The target is a restriction endonuclease type IV Mrr domain-containing protein from Thermofilum sp.

Target sequence: MVADLSPLYAVKATLEKSGFKVLENPTIRGLSGFEHGFDFVAIKEGRRIAISIKRAEPLPIALELAKALDVEDEVIIAVYGTLPFGLQAPGNKGRVKLVEFLEASELEEKLLDALA

Starting nanobody, numbered sequentially along the chain: QVQLVESGGGSVQAGGSLRLSCAASGNTSSLKTMGWFRQAPGKEREGVAALYGGDEVTYYADSVKGRFTVSLDNAKNTVYLQMNSLKPEDTALYYCAARGKVSLDFLDYADPVDYWGQGTQVTVSA

Predicted structure:
Amino acid sequence: MVADLSPLYAVKATLEKSGFKVLENPTIRGLSGFEHGFDFVAIKEGRRIAISIKRAEPLPIALELAKALDVEDEVIIAVYGTLPFGLQAPGNKGRVKLVEFLEASELEEKLLDALA
Amino acid sequence: QVQLVESGGGSVQAGGSLRLSCAASGNTSSLKTMGWFRQAPGKEREGVAALYGGDEVTYYADSVKGRFTVSLDNAKNTVYLQMNSLKPEDTALYYCAARGKVSLDFLDYADPVDYWGQGTQVTVSA
């Protein structure tokens, strides 16, 4: 197997290794009636988690958090870089999580912690 | 452009089984979500079963869980609905449905469906 260093591959591989079935580029209709796209959805025994990977830029993160508020699913936002001081998960703590990483090699441990 | 053709409907007594088939033709590689809806007389069309990412992920309406199984034969581009332990309330016109996106709300909303079959009747007598 040729090694893939991309964050997308690392996230998918970790989720599959943890026993989740992973669907790519899913849409989920929000409470607003709008359809939102995510990078993955991970499914295991009735648990459904939407996952997006974003650079640590304020506007993309703020927009992704707004999507997370509009769906009822668990959401993990994997953020490449360090978040600016003051950006926070929405008031439904535990359902929506931000996971910071600087290299794809960090994702396995950090994602496993977020999945617990 | 995709065409969906259902078959396998019929009449059966309660407790019996039927297997519906939905043959897909045309640009079938564009399909990401496939499944079945049904409509009983005087009722709204409701989602029955969905299949995503091939047959790796399946979802079912609560009313059919444990009794119905959706599956895919990739070689024939055919989706099946195995219906066991049939009840009179399963009587309906069954439609094959498909969408070009992975739609996790496929069973909840009919409006995003891109392609519909013509329907096949299932009648379950007491």

None of these binders has been made or tested; their structures and binding effects are all predictions.

The first step is S103->L, in the binder's CDR3 loop, where serine only grazes the target's T27 and E35. Might this variant be expected to bind more poorly? Yes, poorer binding is predicted, so the starting design stays. Leucine packs against target T27, but binder L104 loses contact with target P26, and binder D105 loses its hydrogen bond to the backbone of target R29. With these neighbours, the extra bulk seems to disturb the loop.

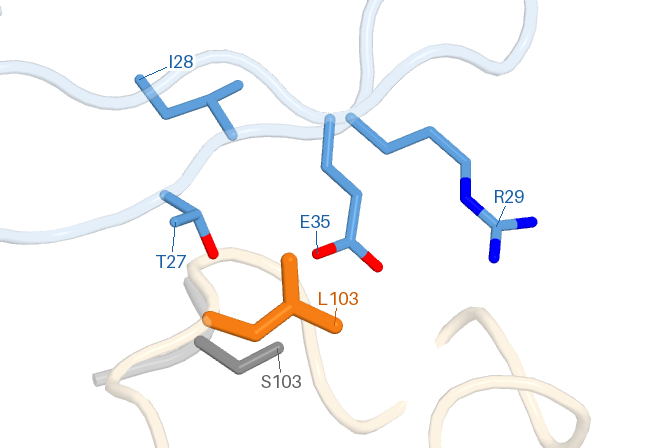
S103->L near target T27, I28, R29 and E35, with the old side chain gray, the new one orange and the target's residues blue. Here and below, any dashes link polar atoms that lie close in one sampled model; the text counts only contacts that most of the models share.

Next comes G53->F in CDR2, at a glycine that just brushes the target's L23. Is the prediction better, worse or a tie? Worse. The ring finds no lasting contact, so the loop may be giving up glycine's backbone freedom for nothing in return.

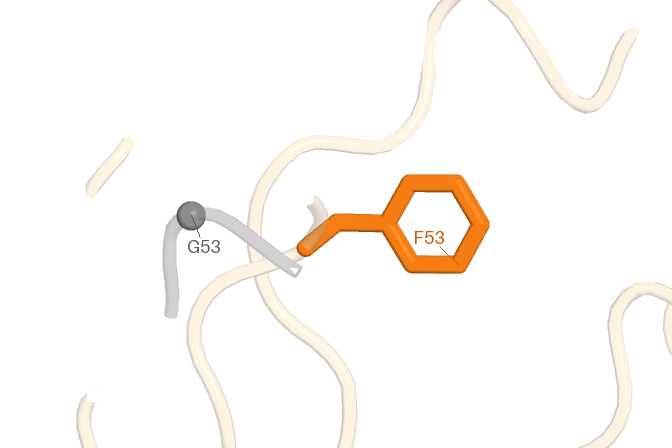
G53->F, with the old binder laid onto the new pose and no target residue close enough to draw.

One position earlier, Y52->L replaces a tyrosine resting against the target's L23. Where does this variant stand relative to the best design so far? Ahead in predicted binding, and the substitution is carried forward. Leucine touches the same residue. A smaller, wholly nonpolar side chain may fit that hydrophobic partner more comfortably, though the contacts alone do not explain the gain.

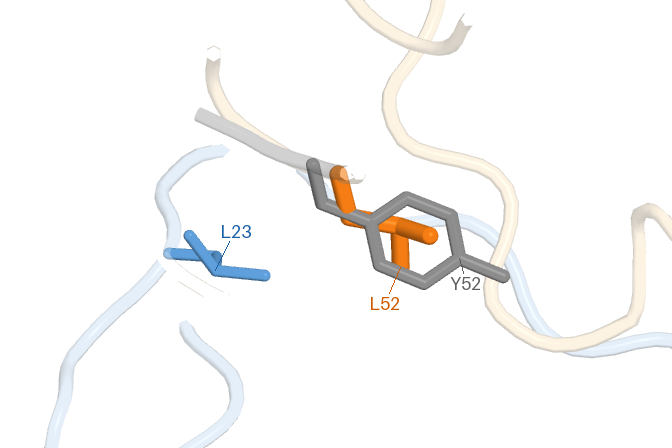
Y52->L beside target L23.

Now take V102->I + S103->L + L104->M. Binder V102 lies against the target's L23 and P26, S103 skims T27 and E35, and L104 nestles among P26, I28, V41 and R48. Both 102 and 104 form backbone hydrogen bonds with target T27. Should we expect a gain in binding? Yes, a gain is predicted, and all three substitutions are kept.

The bonds to T27 survive, L103 now meets target I28 and E35, and M104 trades target P26 for L23. Binder D105 exchanges its hydrogen bond to target R29 for a salt bridge with R48, while binder E56 loses its bond to target K21. No single substitution can claim the credit, but the leucine that hurt alone is now accommodated, suggesting that these positions pack as a unit.

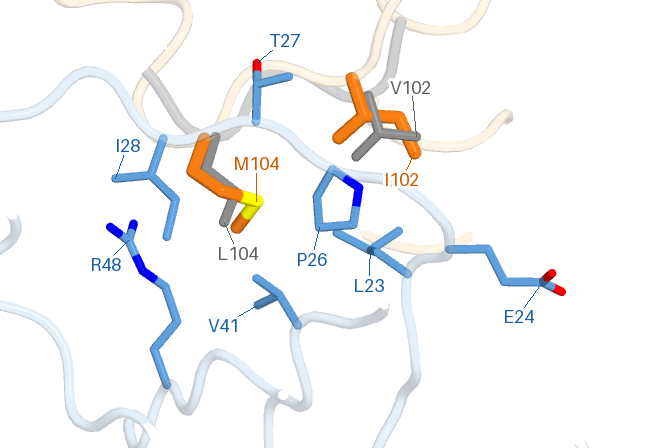
L104->M and V102->I among target L23, P26, T27, I28, V41 and R48.

D108->R reverses the charge of a CDR3 residue with no stable contact to the target. Is that likely to harm binding? No, it is predicted to be about neutral, and aspartate stays. Arginine finds no partner either, which probably explains why the charge matters so little.

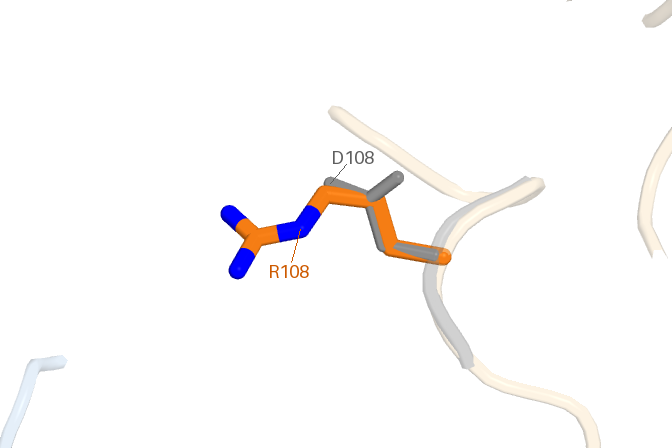
D108->R, with no target residue close enough to draw.

The step I102->L + L103->N + M104->L revisits the stretch that covers the target's L23, P26, I28, E35, V41 and R48. Might we expect weaker binding? Yes, much weaker. The backbone bonds to target T27 remain, but N103 lets go of I28 and hardly reaches E35, and L104 touches P26 in place of L23. Binder D105 abandons its salt bridge with target R48 for contacts with I28 and R29. Backbone pairing apparently cannot make up for altered packing, although the blame cannot be divided among the three.

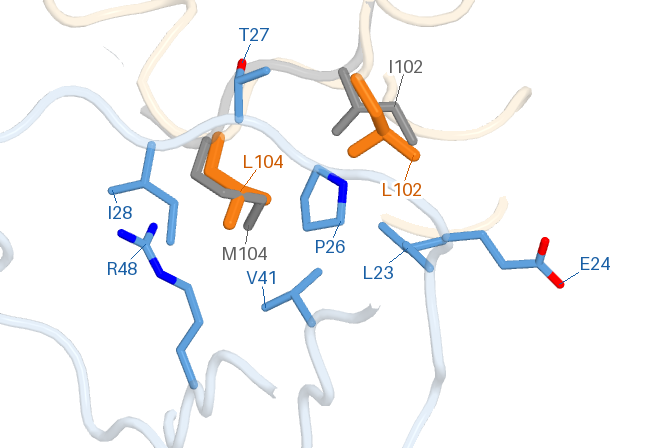
M104->L and I102->L near target L23, P26, T27, I28, V41 and R48.

Consider I102->S + L103->Q + Y109->Q. The outgoing isoleucine covers the target's L23 and P26, the leucine I28 and E35, and the tyrosine R29. Would you call the prediction better, worse or a tie? Far worse, and the binder can no longer be placed reliably on the target. Three packing side chains have turned polar at once, which plausibly removes too much buried hydrophobic surface.

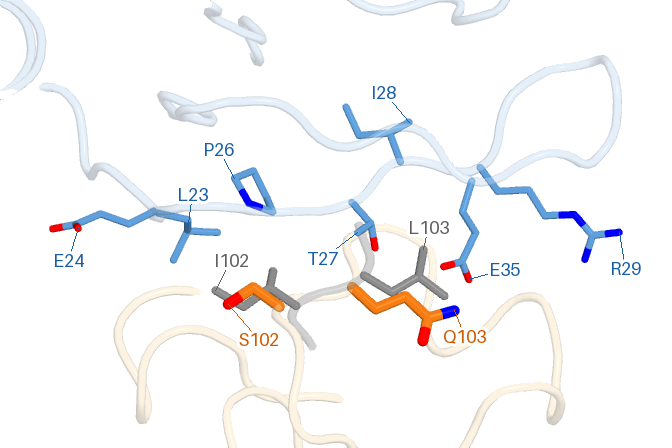
I102->S and L103->Q near target L23, P26, T27, I28 and E35.

G53->Y + V57->P + Y109->K spans two loops. Binder G53 grazes the target's L23, V57 sits against K21, L23 and I43, and Y109 leans on R29. Where does this leave us against the best design so far? Far behind in predicted binding, with no trustworthy model of the complex. Tyrosine and proline could distort CDR2, and lysine could be repelled by target R29, but this step cannot separate those effects.

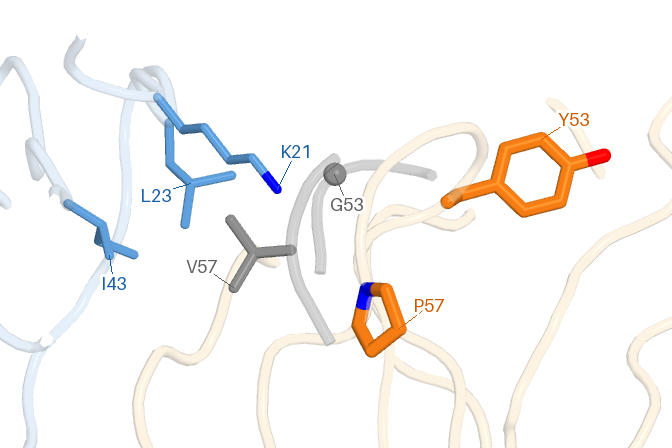
V57->P and G53->Y near target K21, L23 and I43, with the variant laid onto the earlier design's pose.

K101->Q removes a positive charge from a CDR3 residue that only brushes the target's T27. Does it count as a predicted gain? No, binding is expected to be about the same, and lysine stays. Glutamine makes the same glancing contact, so the charge seems to contribute little.

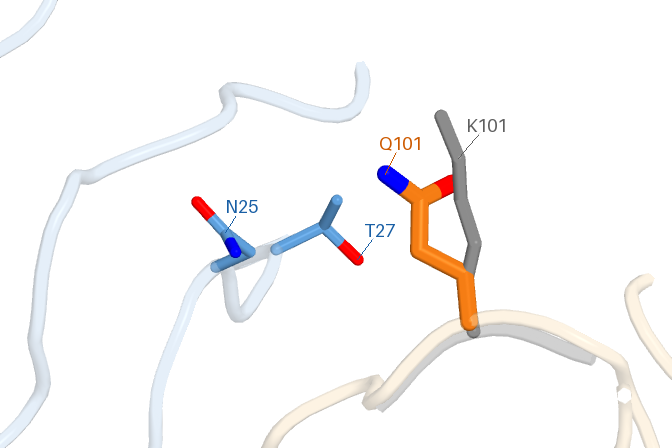
K101->Q beside target N25 and T27.

In E56->D + I102->V + L103->S, the outgoing glutamate touches the target's L23, the isoleucine L23 and P26, and the leucine I28 and E35. Is the combination expected to be deleterious? No, it comes out roughly neutral, and the best design so far stands. S103 gives up the packing, but V102 keeps isoleucine's contacts and D56 makes a backbone hydrogen bond with target K21. Binder D105 switches from target R48 to the backbone of R29. With M104 still present, the losses and gains may simply balance.

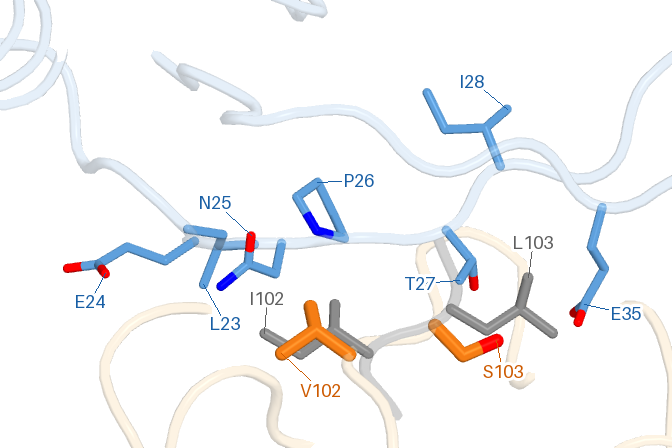
I102->V and L103->S near target L23, P26, T27, I28 and E35.

E56->D + I102->V + M104->L repeats two of those substitutions, but leaves L103 alone and replaces the methionine lying among the target's L23, I28, V41 and R48. Might this one be expected to bind more poorly? Yes, far more poorly. D56 again bonds to target K21 and L104 reaches methionine's partners, but V102 loses target L23, and L103 slips from target E35 toward T27. As in the first step, adjacent leucines at 103 and 104 fare badly. Flexible, unbranched methionine may fit better, though it is not changed alone here.

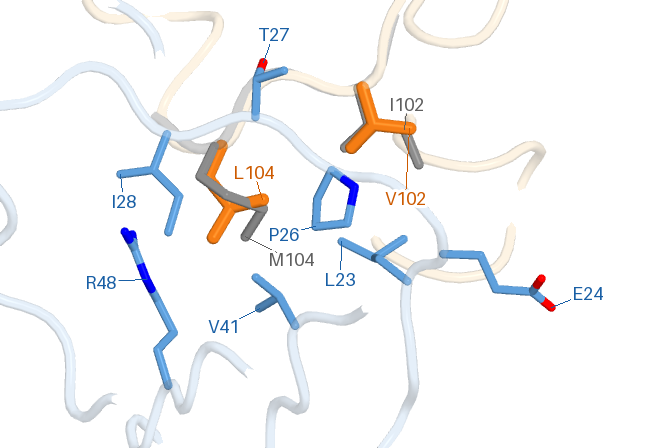
M104->L and I102->V among target L23, P26, T27, I28, V41 and R48.

Then comes G53->R + I102->V + Y109->Q, at residues that respectively skim the target's L23, cover L23 and P26, and rest on R29. Is the forecast better, worse or a tie? Much worse, with no dependable bound arrangement. Valine at 102 has been tolerated before, so suspicion falls mainly on the loss of the glycine, the tyrosine or both.

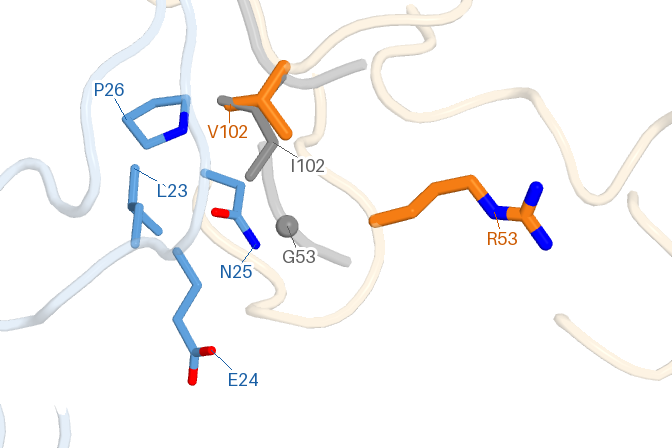
I102->V and G53->R near target L23, E24, N25 and P26.

I102->K changes only the residue that lies on the target's L23 and P26 and hydrogen-bonds through its backbone to T27. How does its predicted binding compare with the best design so far? It falls far behind, and the binder's placement becomes uncertain. Lysine would bring a charge onto a nonpolar patch. It also lacks the branching near the backbone that makes isoleucine and valine suited to an extended strand.

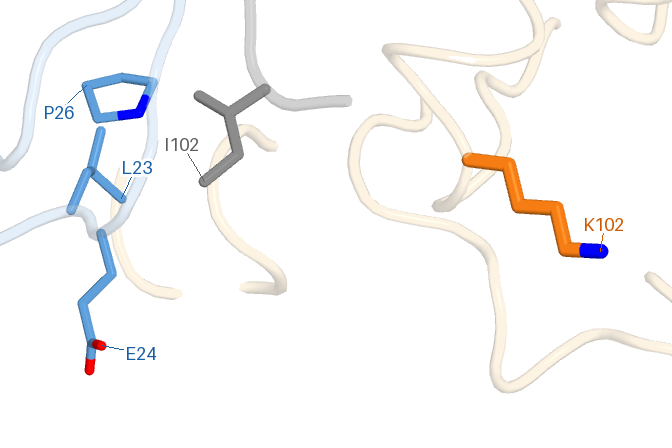
I102->K near target L23, E24 and P26, with the variant laid onto the earlier design's pose.

Y109->E puts an acid where the tyrosine ring meets the target's R29. Should a gain in binding be expected? No, a large loss is predicted. Glutamate does touch R29 and forms a salt bridge with it, but binder D111 loses its own bridge to that arginine. One ion pair merely replaces another, and the broad aromatic face is gone. A ring beside one acid appears to suit R29 better than two competing acids.

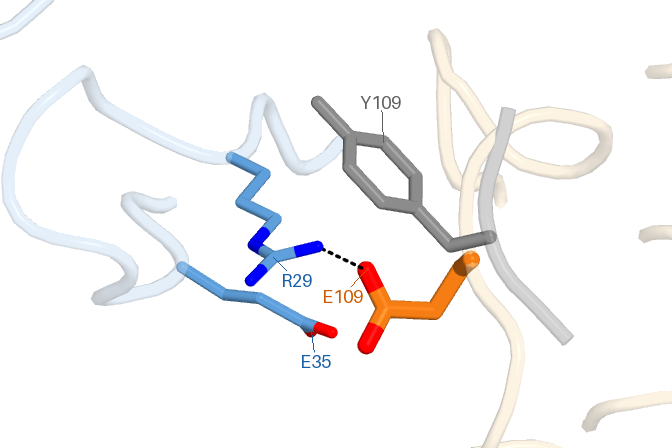
Y109->E beside target R29 and E35.

L103->I swaps in an isomer of the leucine that packs against the target's I28 and E35. Is so small a change deleterious? Yes, binding is predicted to weaken. Isoleucine only skims target T27 and E35, and binder E56 loses touch with target L23. Branching closer to the backbone probably costs the reach that leucine has in this loop.

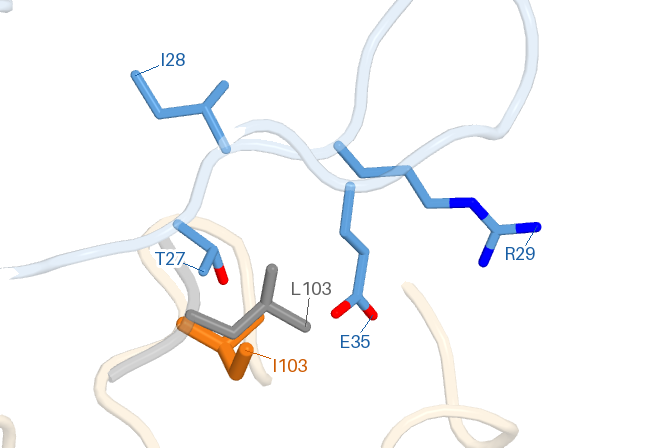
L103->I near target T27, I28, R29 and E35.

Farther along CDR3, P112->S replaces a proline that hardly touches the target's R29 and E35. Might poorer binding be expected? No, it should be better, and serine is carried forward. Its contacts are just as faint and do not account for the improvement. Releasing proline's backbone constraint may help the loop settle.

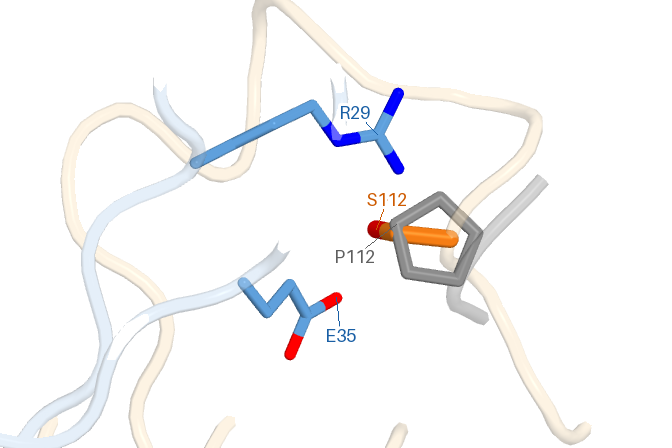
P112->S near target R29 and E35.

S112->Y puts a large ring in place of that serine, on the fringe of the target's R29 and E35. Do you predict better, worse or a tie? The prediction is worse, so serine stays. Tyrosine presses against both residues and hydrogen-bonds to the backbone of target G33. However, binder D111 loses its salt bridge with target R29, and binder L103 leaves target I28. The new contacts seem to displace more valuable ones.

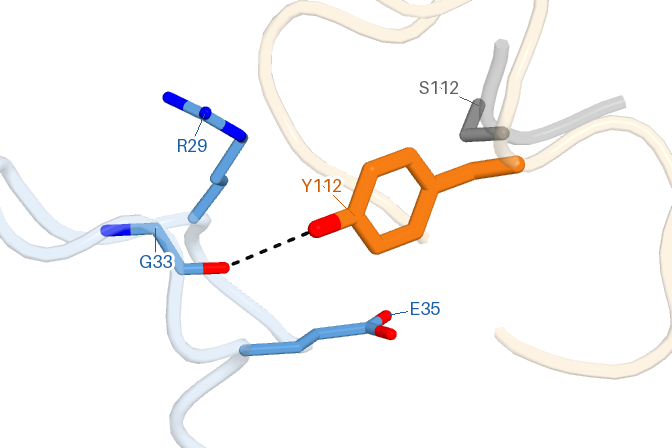
S112->Y beside target R29, G33 and E35.

I102->V + D105->Q + S112->N alters the isoleucine on the target's L23 and P26, the aspartate paired with R48, and the serine near R29 and E35. Where does this variant stand against the best design so far? Far behind in predicted binding. V102 loses target L23, and neutral Q105 cannot keep the salt bridge. Q105, N112 and L103 all engage target R29, while binder Y109 and D111 lose their hold on it. Crowding out that pair is a plausible cause, though no one substitution is isolated.

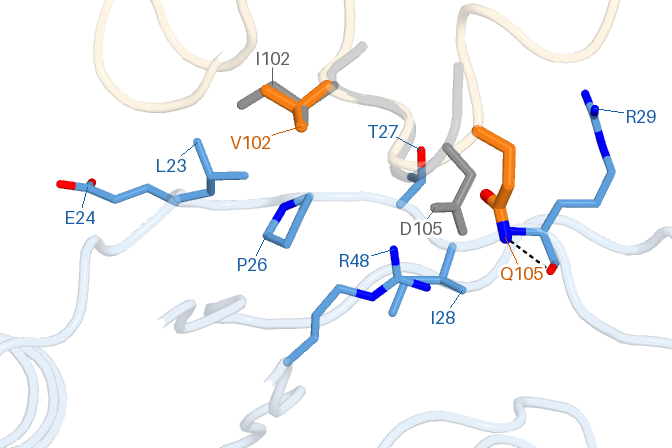
I102->V and D105->Q near target L23, P26, T27, R29 and R48.

The best design overall therefore carries Y52->L + V102->I + S103->L + L104->M + P112->S. It is predicted to bind far better than the starting nanobody, and its interface is modelled with confidence.

Final sequence: QVQLVESGGGSVQAGGSLRLSCAASGNTSSLKTMGWFRQAPGKEREGVAALLGGDEVTYYADSVKGRFTVSLDNAKNTVYLQMNSLKPEDTALYYCAARGKILMDFLDYADSVDYWGQGTQVTVSA

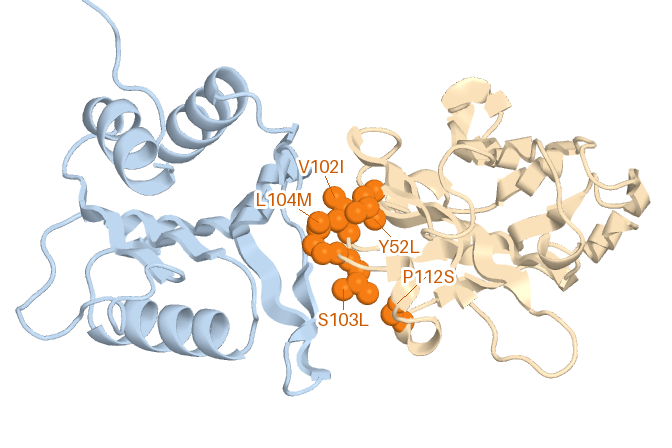
The whole final complex, with the target pale blue, the binder pale orange and the side chains that differ from the start as orange spheres.

What does this target want from a binder? The predictions favor a CDR3 whose backbone pairs with target T27 at binder positions 102 and 104, with nonpolar side chains fitted around that pairing. That means isoleucine, or in some settings valine, at 102 over target L23 and P26, and methionine at 104 among L23, I28, V41 and R48. With I102 and M104 in place, leucine is preferred to isoleucine at 103. In CDR2, leucine at 52 and valine at 57 add to the cover over target L23, and position 53 is best left as glycine.

Around this core, the favored design pairs binder R99 with target E35 and binder D105 with target R48. It holds target R29 with an aromatic ring at 109 and an acid at 111, next to a small serine at 112. The charge changes tried at 101 and 108 matter little. The predictions argue against a charge at 102, bulk at 53 or 112, adjacent leucines at 103 and 104, and any new contact with target R29 that displaces Y109 or D111.